# Substitutions in a nanobody directed at RsfS

The target was the ribosomal silencing factor RsfS from Gammaproteobacteria.

Target sequence: MNAQPVLDAEALRDLAVSVLDDAKGEDIQVIDLRDRSSFADFMIVASGNSTRQVKAMADRLVQRAKAAGVQPLGVEGEREAEWVLVDLVDVVVHLMLPQTRAFYNIEKLWSAPPASQSAQI

Starting nanobody sequence, numbered sequentially: ELQLVESGGGLVQAGGSLTVSCAASGFTFSSYNLHWSRQAPGKERELVATIGIYGNTIYADTVKGRFTISRDNAKNTLYLQMNSLKPEDTAMYYCARPKRPFSFLLYWGQGTQVTVSG

Predicted complex (target, then binder):
Amino acid sequence: MNAQPVLDAEALRDLAVSVLDDAKGEDIQVIDLRDRSSFADFMIVASGNSTRQVKAMADRLVQRAKAAGVQPLGVEGEREAEWVLVDLVDVVVHLMLPQTRAFYNIEKLWSAPPASQSAQI
Amino acid sequence: ELQLVESGGGLVQAGGSLTVSCAASGFTFSSYNLHWSRQAPGKERELVATIGIYGNTIYADTVKGRFTISRDNAKNTLYLQMNSLKPEDTAMYYCARPKRPFSFLLYWGQGTQVTVSG
């Protein structure tokens, strides 16, 4: 019984969005993964306008998640902070400089799959 | 135990076509987004193409319309079909898998050399 998370996936999604908005994150996009992946329920992508802001957003998100009883599975990219991944298990958060975000276009991988005519795989 | 083995590289004339392959083992292939990257002499490694677990694809602007990434989950094999090749496509081509499913940090193969003359 005591192993149940304090927040469900939707509440964790909302917490993360609130933290990023409070940190002046820009272009916050939420992608529902529940019918597309068994590894997470939601993906959030947001921009910070400097590596310093990206790192601050990541740090605040980690601290707020831990305060709500969610231990991050991992954090990647915090040293360079051009792209930081915060993996909160049910919710995965990508924090990126705008040019990095445009270059990698990771939202496309998860938001709307191409029709089944993608090269046979 | 994790292995990514690229093959199919070689010498090809400008305007020609070539397919490179990556045989994967030691992990659940269908659970990962997969990437092709390349590194030309004296240049930094750059991402070429990505294919997601549901088949969505992303291409670098420099290869859009010429290259096609695909995967065969039954054969644990990733492919890159390269058409309309240019001398600037000359590079070592690397297959890559994320360290964890949502990770952008990658494990890399040994690479296969593609040389475009002409």

All structures and binding changes described here were predicted by computation, and none was measured.

## N33I

With N33I, the binder ended up with about the same predicted binding as the starting design, the initial reference. In CDR1, N33 rested against target W110. Isoleucine kept that contact and reached target L109, whose backbone also gained a hydrogen bond to that of binder I53. These additions brought no clear advantage, and N33 was retained.

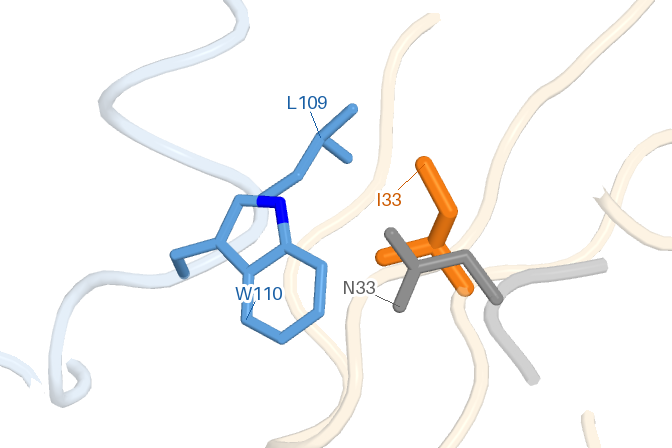
N33I beside target L109 and W110, with the old side chain in gray, the new one in orange and target residues in blue. Each close-up shows one of several predicted models, with close polar atoms joined by dashes; the description keeps to bonds found in a majority of the models.

## S103T

The predicted interaction between the target and the S103T mutant suffered. In CDR3, S103 formed a hydrogen bond with target E76. Threonine also carries a hydroxyl, but it could not be placed reliably, so crowding by its extra methyl group remained only a possible explanation. Serine stayed.

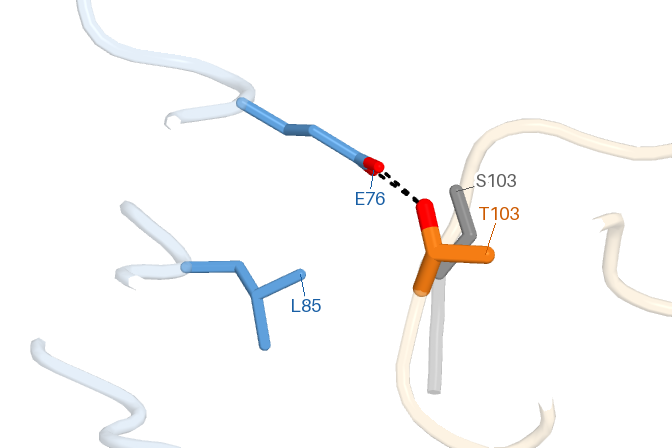
S103T with target E76 and L85.

## Y54E

What Y54E produced was tighter predicted binding. In CDR2, Y54 lay against target R36 and hydrogen-bonded to its backbone. Glutamate preserved the packing and formed a salt bridge with the arginine side chain instead. Pairing opposite charges seemed to outweigh both the lost hydrogen bond and a lost contact between binder N33 and target W110. This mutant became the reference.

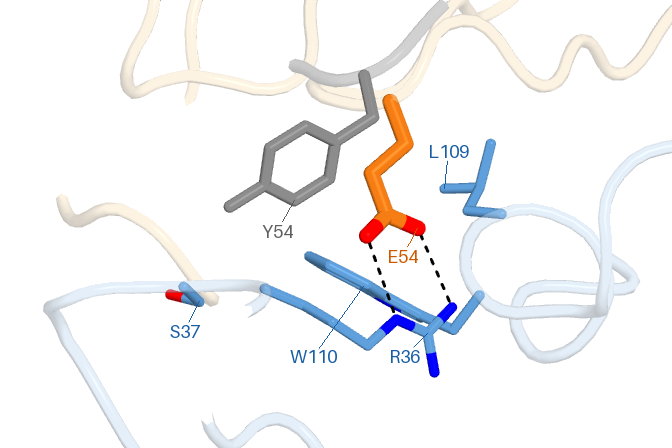
Y54E with target R36, S37, L109 and W110.

## G52S

When G52S was made, modelled recognition of the target deteriorated. G52 in CDR2 only grazed target L109, whereas serine pressed against it and hydrogen-bonded to its backbone. The added contacts did not explain the decline, although the site may have needed glycine's small size or backbone freedom. G52 was kept.

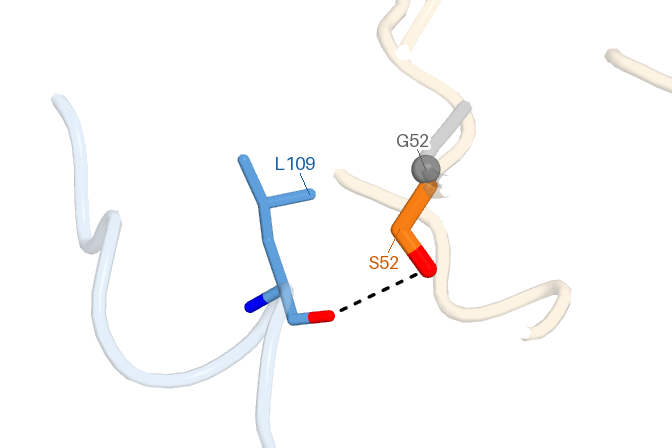
G52S next to target L109.

## E54Y+F104I

With E54Y+F104I built in, the binder was predicted to be an essentially unchanged partner for the target. Restoring Y54 traded the salt bridge to target R36 for a hydrogen bond to its backbone and a contact with target A112. In CDR3, I104 still met target E76 and W83 but no longer L85, and the backbone of binder L105 gained a hydrogen bond to E76.

Because tyrosine had already fared worse than glutamate at position 54, the tie suggested that F104I made up the difference. The Y54E design remained the reference.

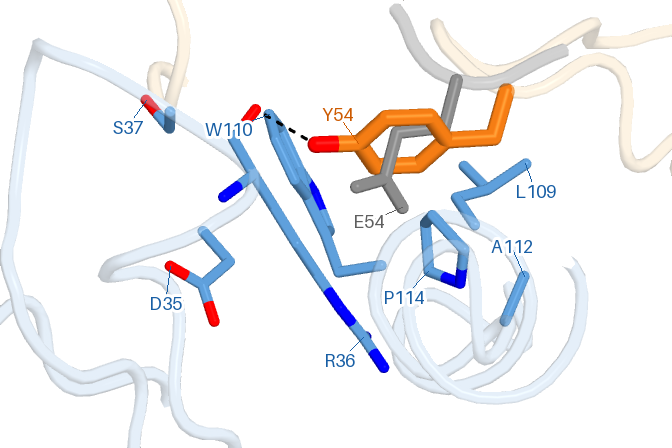
The E54Y substitution, with target residues including R36, W110 and A112.

## I58V+F104I

As for I58V+F104I, the binder ended up binding better in the prediction. In CDR2, V58 maintained isoleucine's contacts with target K108 and L109 and also touched N105. Binder I104 gave up phenylalanine's contact with target L85 but kept the packing on E76 and W83 and the backbone hydrogen bond to E76. Binder L105 again gained its own backbone bond to E76.

The smaller side chain at 104 may have let the loop settle against this target strand, though the contribution of I58V was not separated. Both substitutions joined Y54E in the new reference.

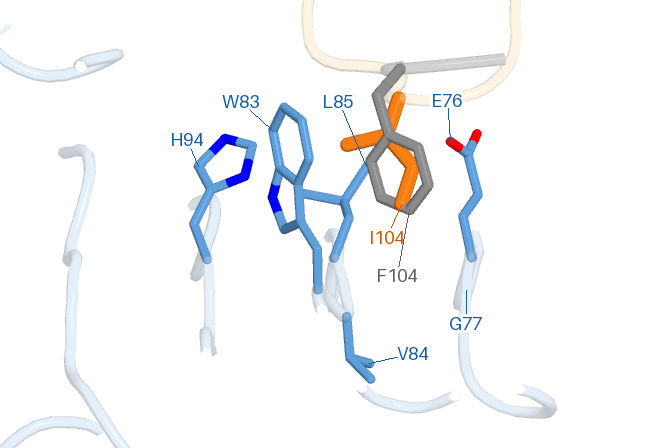
The F104I substitution, with target residues including E76, W83 and L85.

## I104Y

The computed interaction with the target suffered in the I104Y mutant. Tyrosine retained the backbone hydrogen bond to target E76 and the packing on W83, and added a hydrogen bond to the W83 backbone. However, it no longer packed against E76, and binder L105 lost its bond to that residue. A close fit around E76 appeared to matter more than the new polar contact, and I104 stayed.

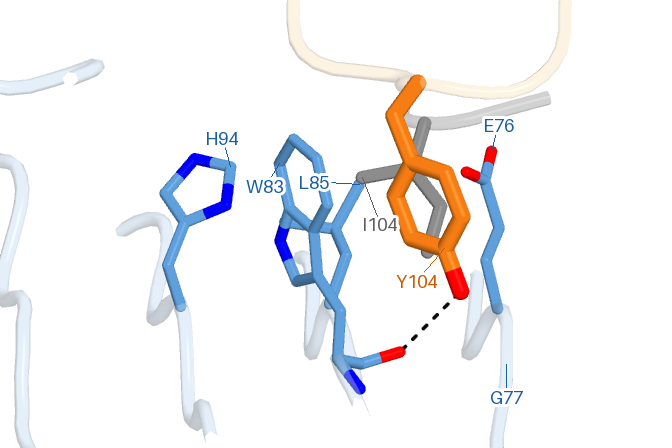
I104Y with target E76, G77, W83, L85 and H94.

## N56Y

N56Y produced weaker predicted binding. In CDR2, N56 hydrogen-bonded to the backbone of target K108 and S111 while touching L109 and P113. Tyrosine lay against K108, L109 and P113 without those bonds. Nearby, binder T57 lost its backbone bond to target K108, and binder V58 lost contact with K108 and L109, suggesting that the ring displaced this part of the loop. The substitution was dropped.

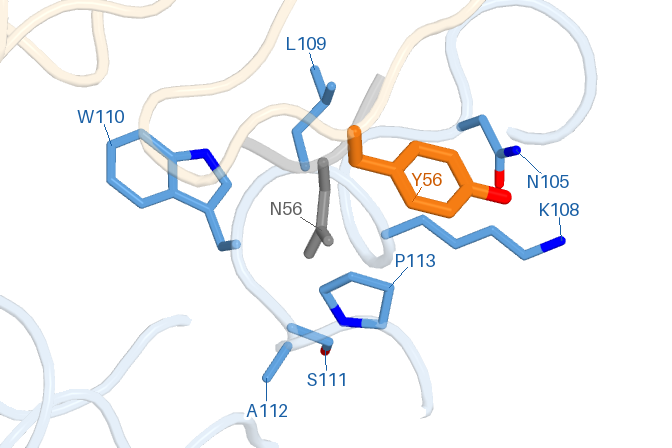
N56Y with target residues including K108, L109, S111 and P113.

## I104H

Once I104H was made, predicted recognition of the target declined. Histidine kept isoleucine's contacts with target E76 and W83 and added a hydrogen bond to the W83 backbone, while binder R100 lost contact with target L73. These changes offered no clear explanation, though partly burying a polar ring may have cost more than the bond returned. The reference kept I104.

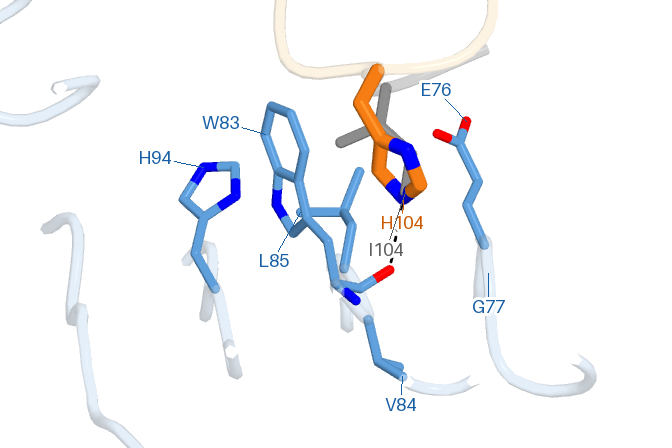
I104H with target residues including E76, W83 and L85.

## N56S+V58Y

Engineering in N56S+V58Y gave the target a far looser predicted partner. S56 made none of asparagine's hydrogen bonds and scarcely reached target L109. Y58 hydrogen-bonded to the backbone of target F103 and still touched N105 and L109, but left K108, which also lost its bond to binder T57. CDR2 seemed to have lost much of its hold on this segment, although the blame could not be divided between the substitutions. Neither was carried forward.

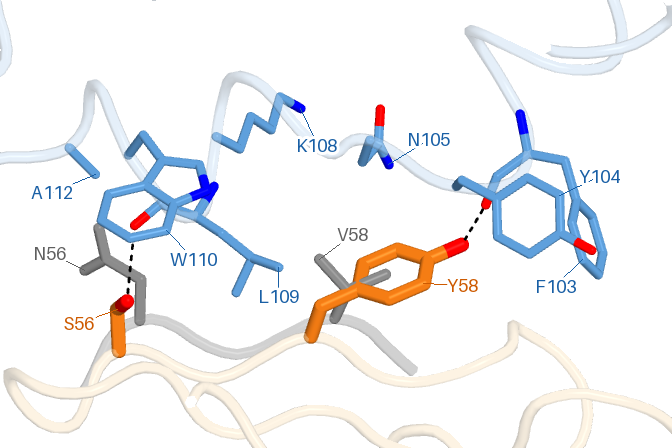
N56S+V58Y with target residues including F103, N105, K108 and L109.

## G52W

With G52W, the binder ended up with far worse computed binding. Glycine had made only marginal contact with target L109, and no dependable placement emerged for tryptophan. Taken with G52S, the result suggested a position with little tolerance for a side chain, least of all a bulky one. The reference was unchanged.

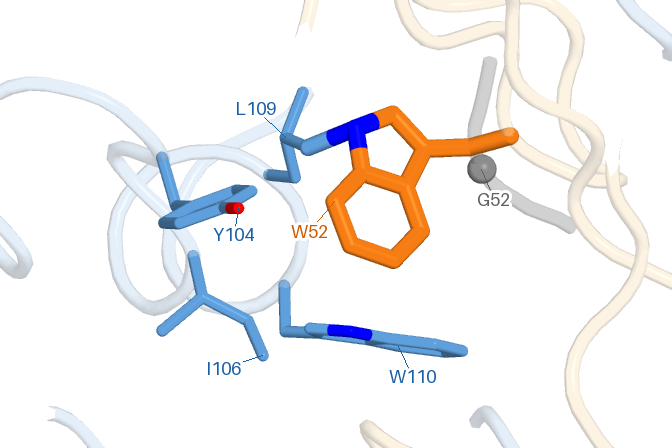
G52W with target Y104, I106, L109 and W110.

## V58H

The modelled interaction between the target and the V58H mutant weakened. Valine sat against target N105, K108 and L109. Histidine touched target Y104 and N105 and hydrogen-bonded to the backbone of F103, but abandoned K108 and L109. Compact nonpolar packing against that helical turn was probably worth more than the new bond, and V58 was retained.

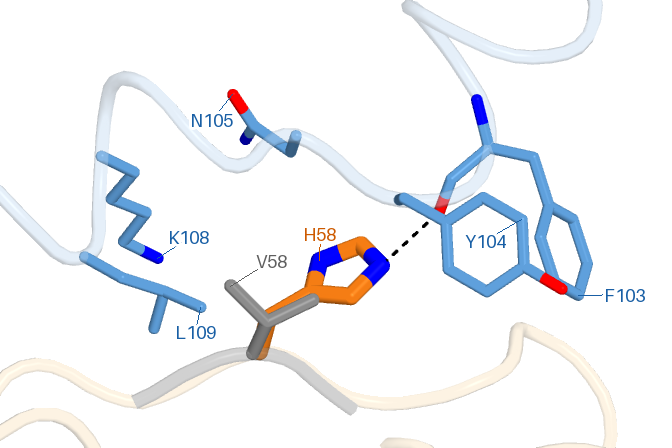
V58H with target F103, Y104, N105, K108 and L109.

## S31D

What S31D yielded was stronger predicted binding. Serine and aspartate at this CDR1 position both rested on target F39, while binder N56 gained a hydrogen bond to the backbone of target L109. The local contact did not account for the gain, which might have reflected longer-range electrostatics or a small shift in the binder's position. S31D was added to the reference alongside Y54E+I58V+F104I.

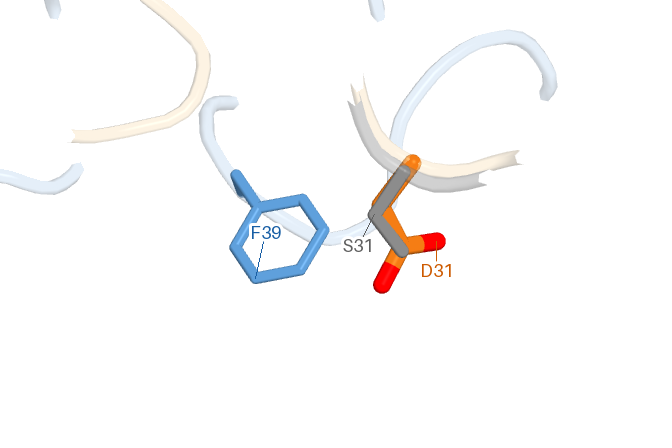
S31D next to target F39.

## E54K+N56D

When E54K+N56D was introduced, computed recognition of the target deteriorated. K54 still touched target R36, but replaced the salt bridge with a meeting of like charges and lost contact with target W110. D56 gave up asparagine's bond to the target L109 backbone and its packing on L109 and P114, only brushing K108, L109 and S111. Either substitution could have caused the decline, and both were discarded.

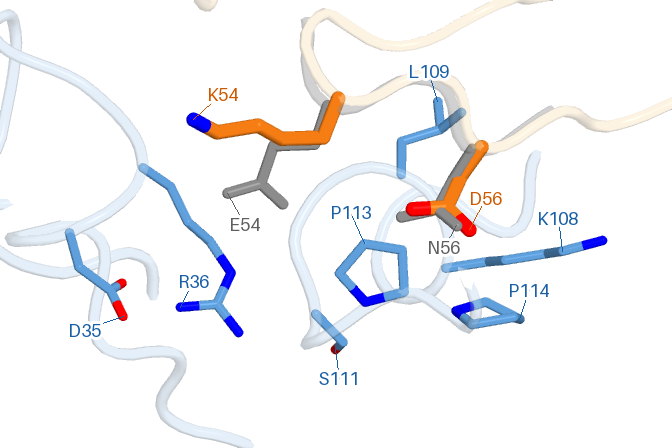
E54K+N56D with target residues including R36, K108, L109 and P114.

## T57V

Carrying T57V, the binder was expected to be much the same partner as before. T57 in CDR2 hydrogen-bonded to target K108 through its backbone, whereas the similarly shaped valine made only glancing contact. Neither that bond nor the threonine hydroxyl therefore seemed essential. With nothing gained, the reference kept T57.

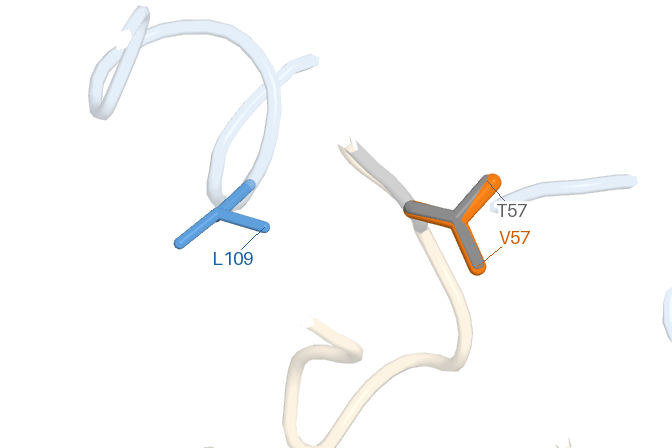
T57V near target L109.

## L105V

As for L105V, predicted binding ended up about where it had been. Both residues at this CDR3 position lay against target E76 and formed a backbone hydrogen bond with it, although binder N56 lost contact with target P114 in the mutant. A bond made by the main chain can survive a change of side chain, which may explain the tolerance. L105 stayed.

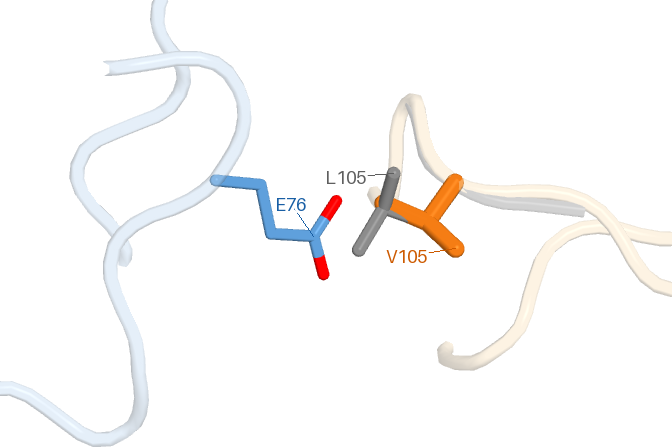
L105V next to target E76.

## D31K

The predicted interaction with the target suffered under D31K. Lysine touched target F39 as aspartate had, while binder N33 gained contact with target W110 and binder N56 lost it with target P114. Since aspartate, serine and lysine all reached F39, charge was a more plausible reason than packing for aspartate's lead, though no salt bridge supported that inference. D31 was kept.

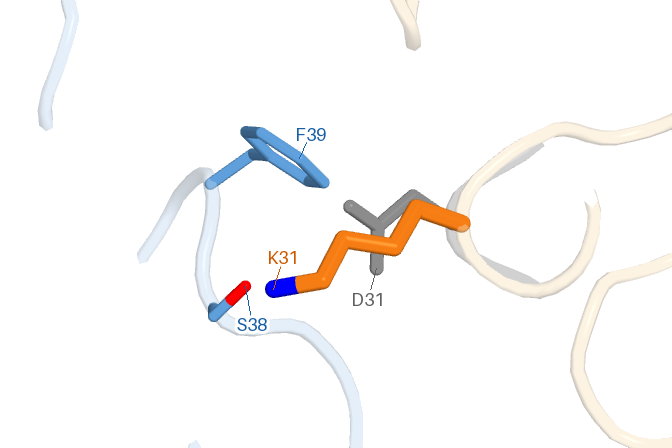
D31K with target S38 and F39.

## R100Y

R100Y led to weaker modelled binding. In CDR3, R100 formed salt bridges with target E76 and D87 and leaned on L73. Tyrosine packed against E76 and hydrogen-bonded to D87, and the backbone bond from binder L105 to E76 disappeared. A neutral ring was apparently a poor substitute for a positive charge facing these acidic residues, so arginine remained.

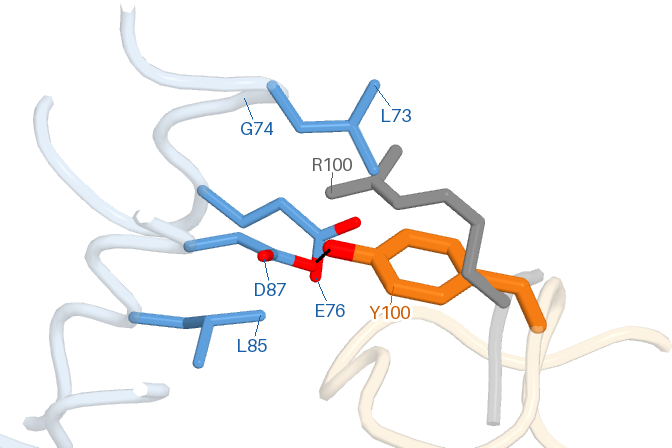
R100Y with target L73, G74, E76, L85 and D87.

## V58T

After V58T was made, predicted recognition of the target worsened. Threonine matched valine's contacts with target N105, K108 and L109, but replaced a methyl group with a hydroxyl, which is costlier to bury. Elsewhere, binder E54 stopped packing on target R36, binder N56 lost its bond to target L109, and binder R100 left target L73. The added polarity or these wider shifts may have been responsible, and V58 was retained.

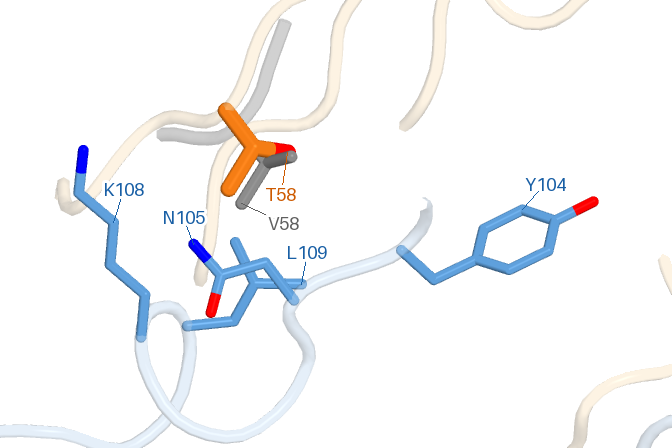
V58T with target Y104, N105, K108 and L109.

## S31D+Y54E+I58V+F104I

The best design in the series carried S31D+Y54E+I58V+F104I. Its predicted binding was far better than that of the starting nanobody, and its interface was modelled with confidence.

Final sequence: ELQLVESGGGLVQAGGSLTVSCAASGFTFSDYNLHWSRQAPGKERELVATIGIEGNTVYADTVKGRFTISRDNAKNTLYLQMNSLKPEDTAMYYCARPKRPFSILLYWGQGTQVTVSG

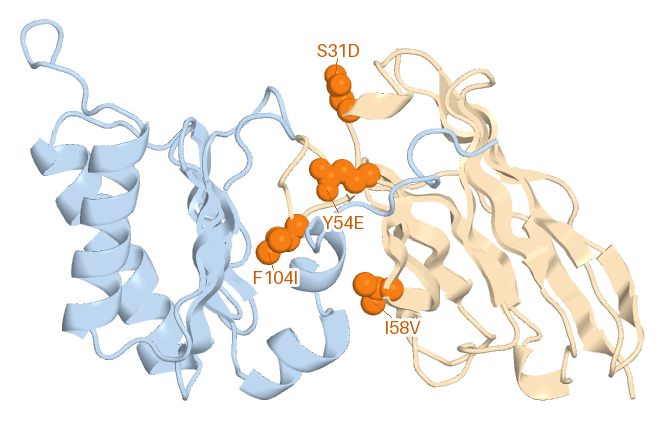
The whole final complex, with the target in pale blue, the binder in pale orange and the side chains that differ from the start as orange spheres.

## What the predictions favored against RsfS

In CDR3, the predictions favored a close fit around target E76. Binder R100 supplied a positive charge for E76 and D87, S103 offered a small hydroxyl side chain, and the backbone at 104 and 105 added hydrogen bonds. Isoleucine suited position 104 better than tyrosine or histidine, and probably better than phenylalanine, while 105 accepted leucine or valine. Binder F102 occupied a hydrophobic patch formed by target L33, F39, A40, M43, V92 and W110, with binder P101 also against F39. Neither was varied, so their importance was inferred from contacts alone.

In CDR2, the preferred residues were glycine at 52, glutamate at 54 opposite target R36, asparagine at 56 to bond with the target backbone, and a compact nonpolar valine at 58 against target N105, K108 and L109. Position 57 tolerated valine. In CDR1, aspartate was favored at 31, and 33 accepted asparagine or isoleucine.

The predictions argued against adding a side chain at binder position 52, placing tyrosine at 56, putting polar or aromatic residues at 58, using lysine at 31 or threonine at 103, and giving up the charge pairs at 54 and 100. A new hydrogen bond was a poor guide on its own: several mutants gained one and still lost predicted affinity, often while disturbing contacts that were already in place.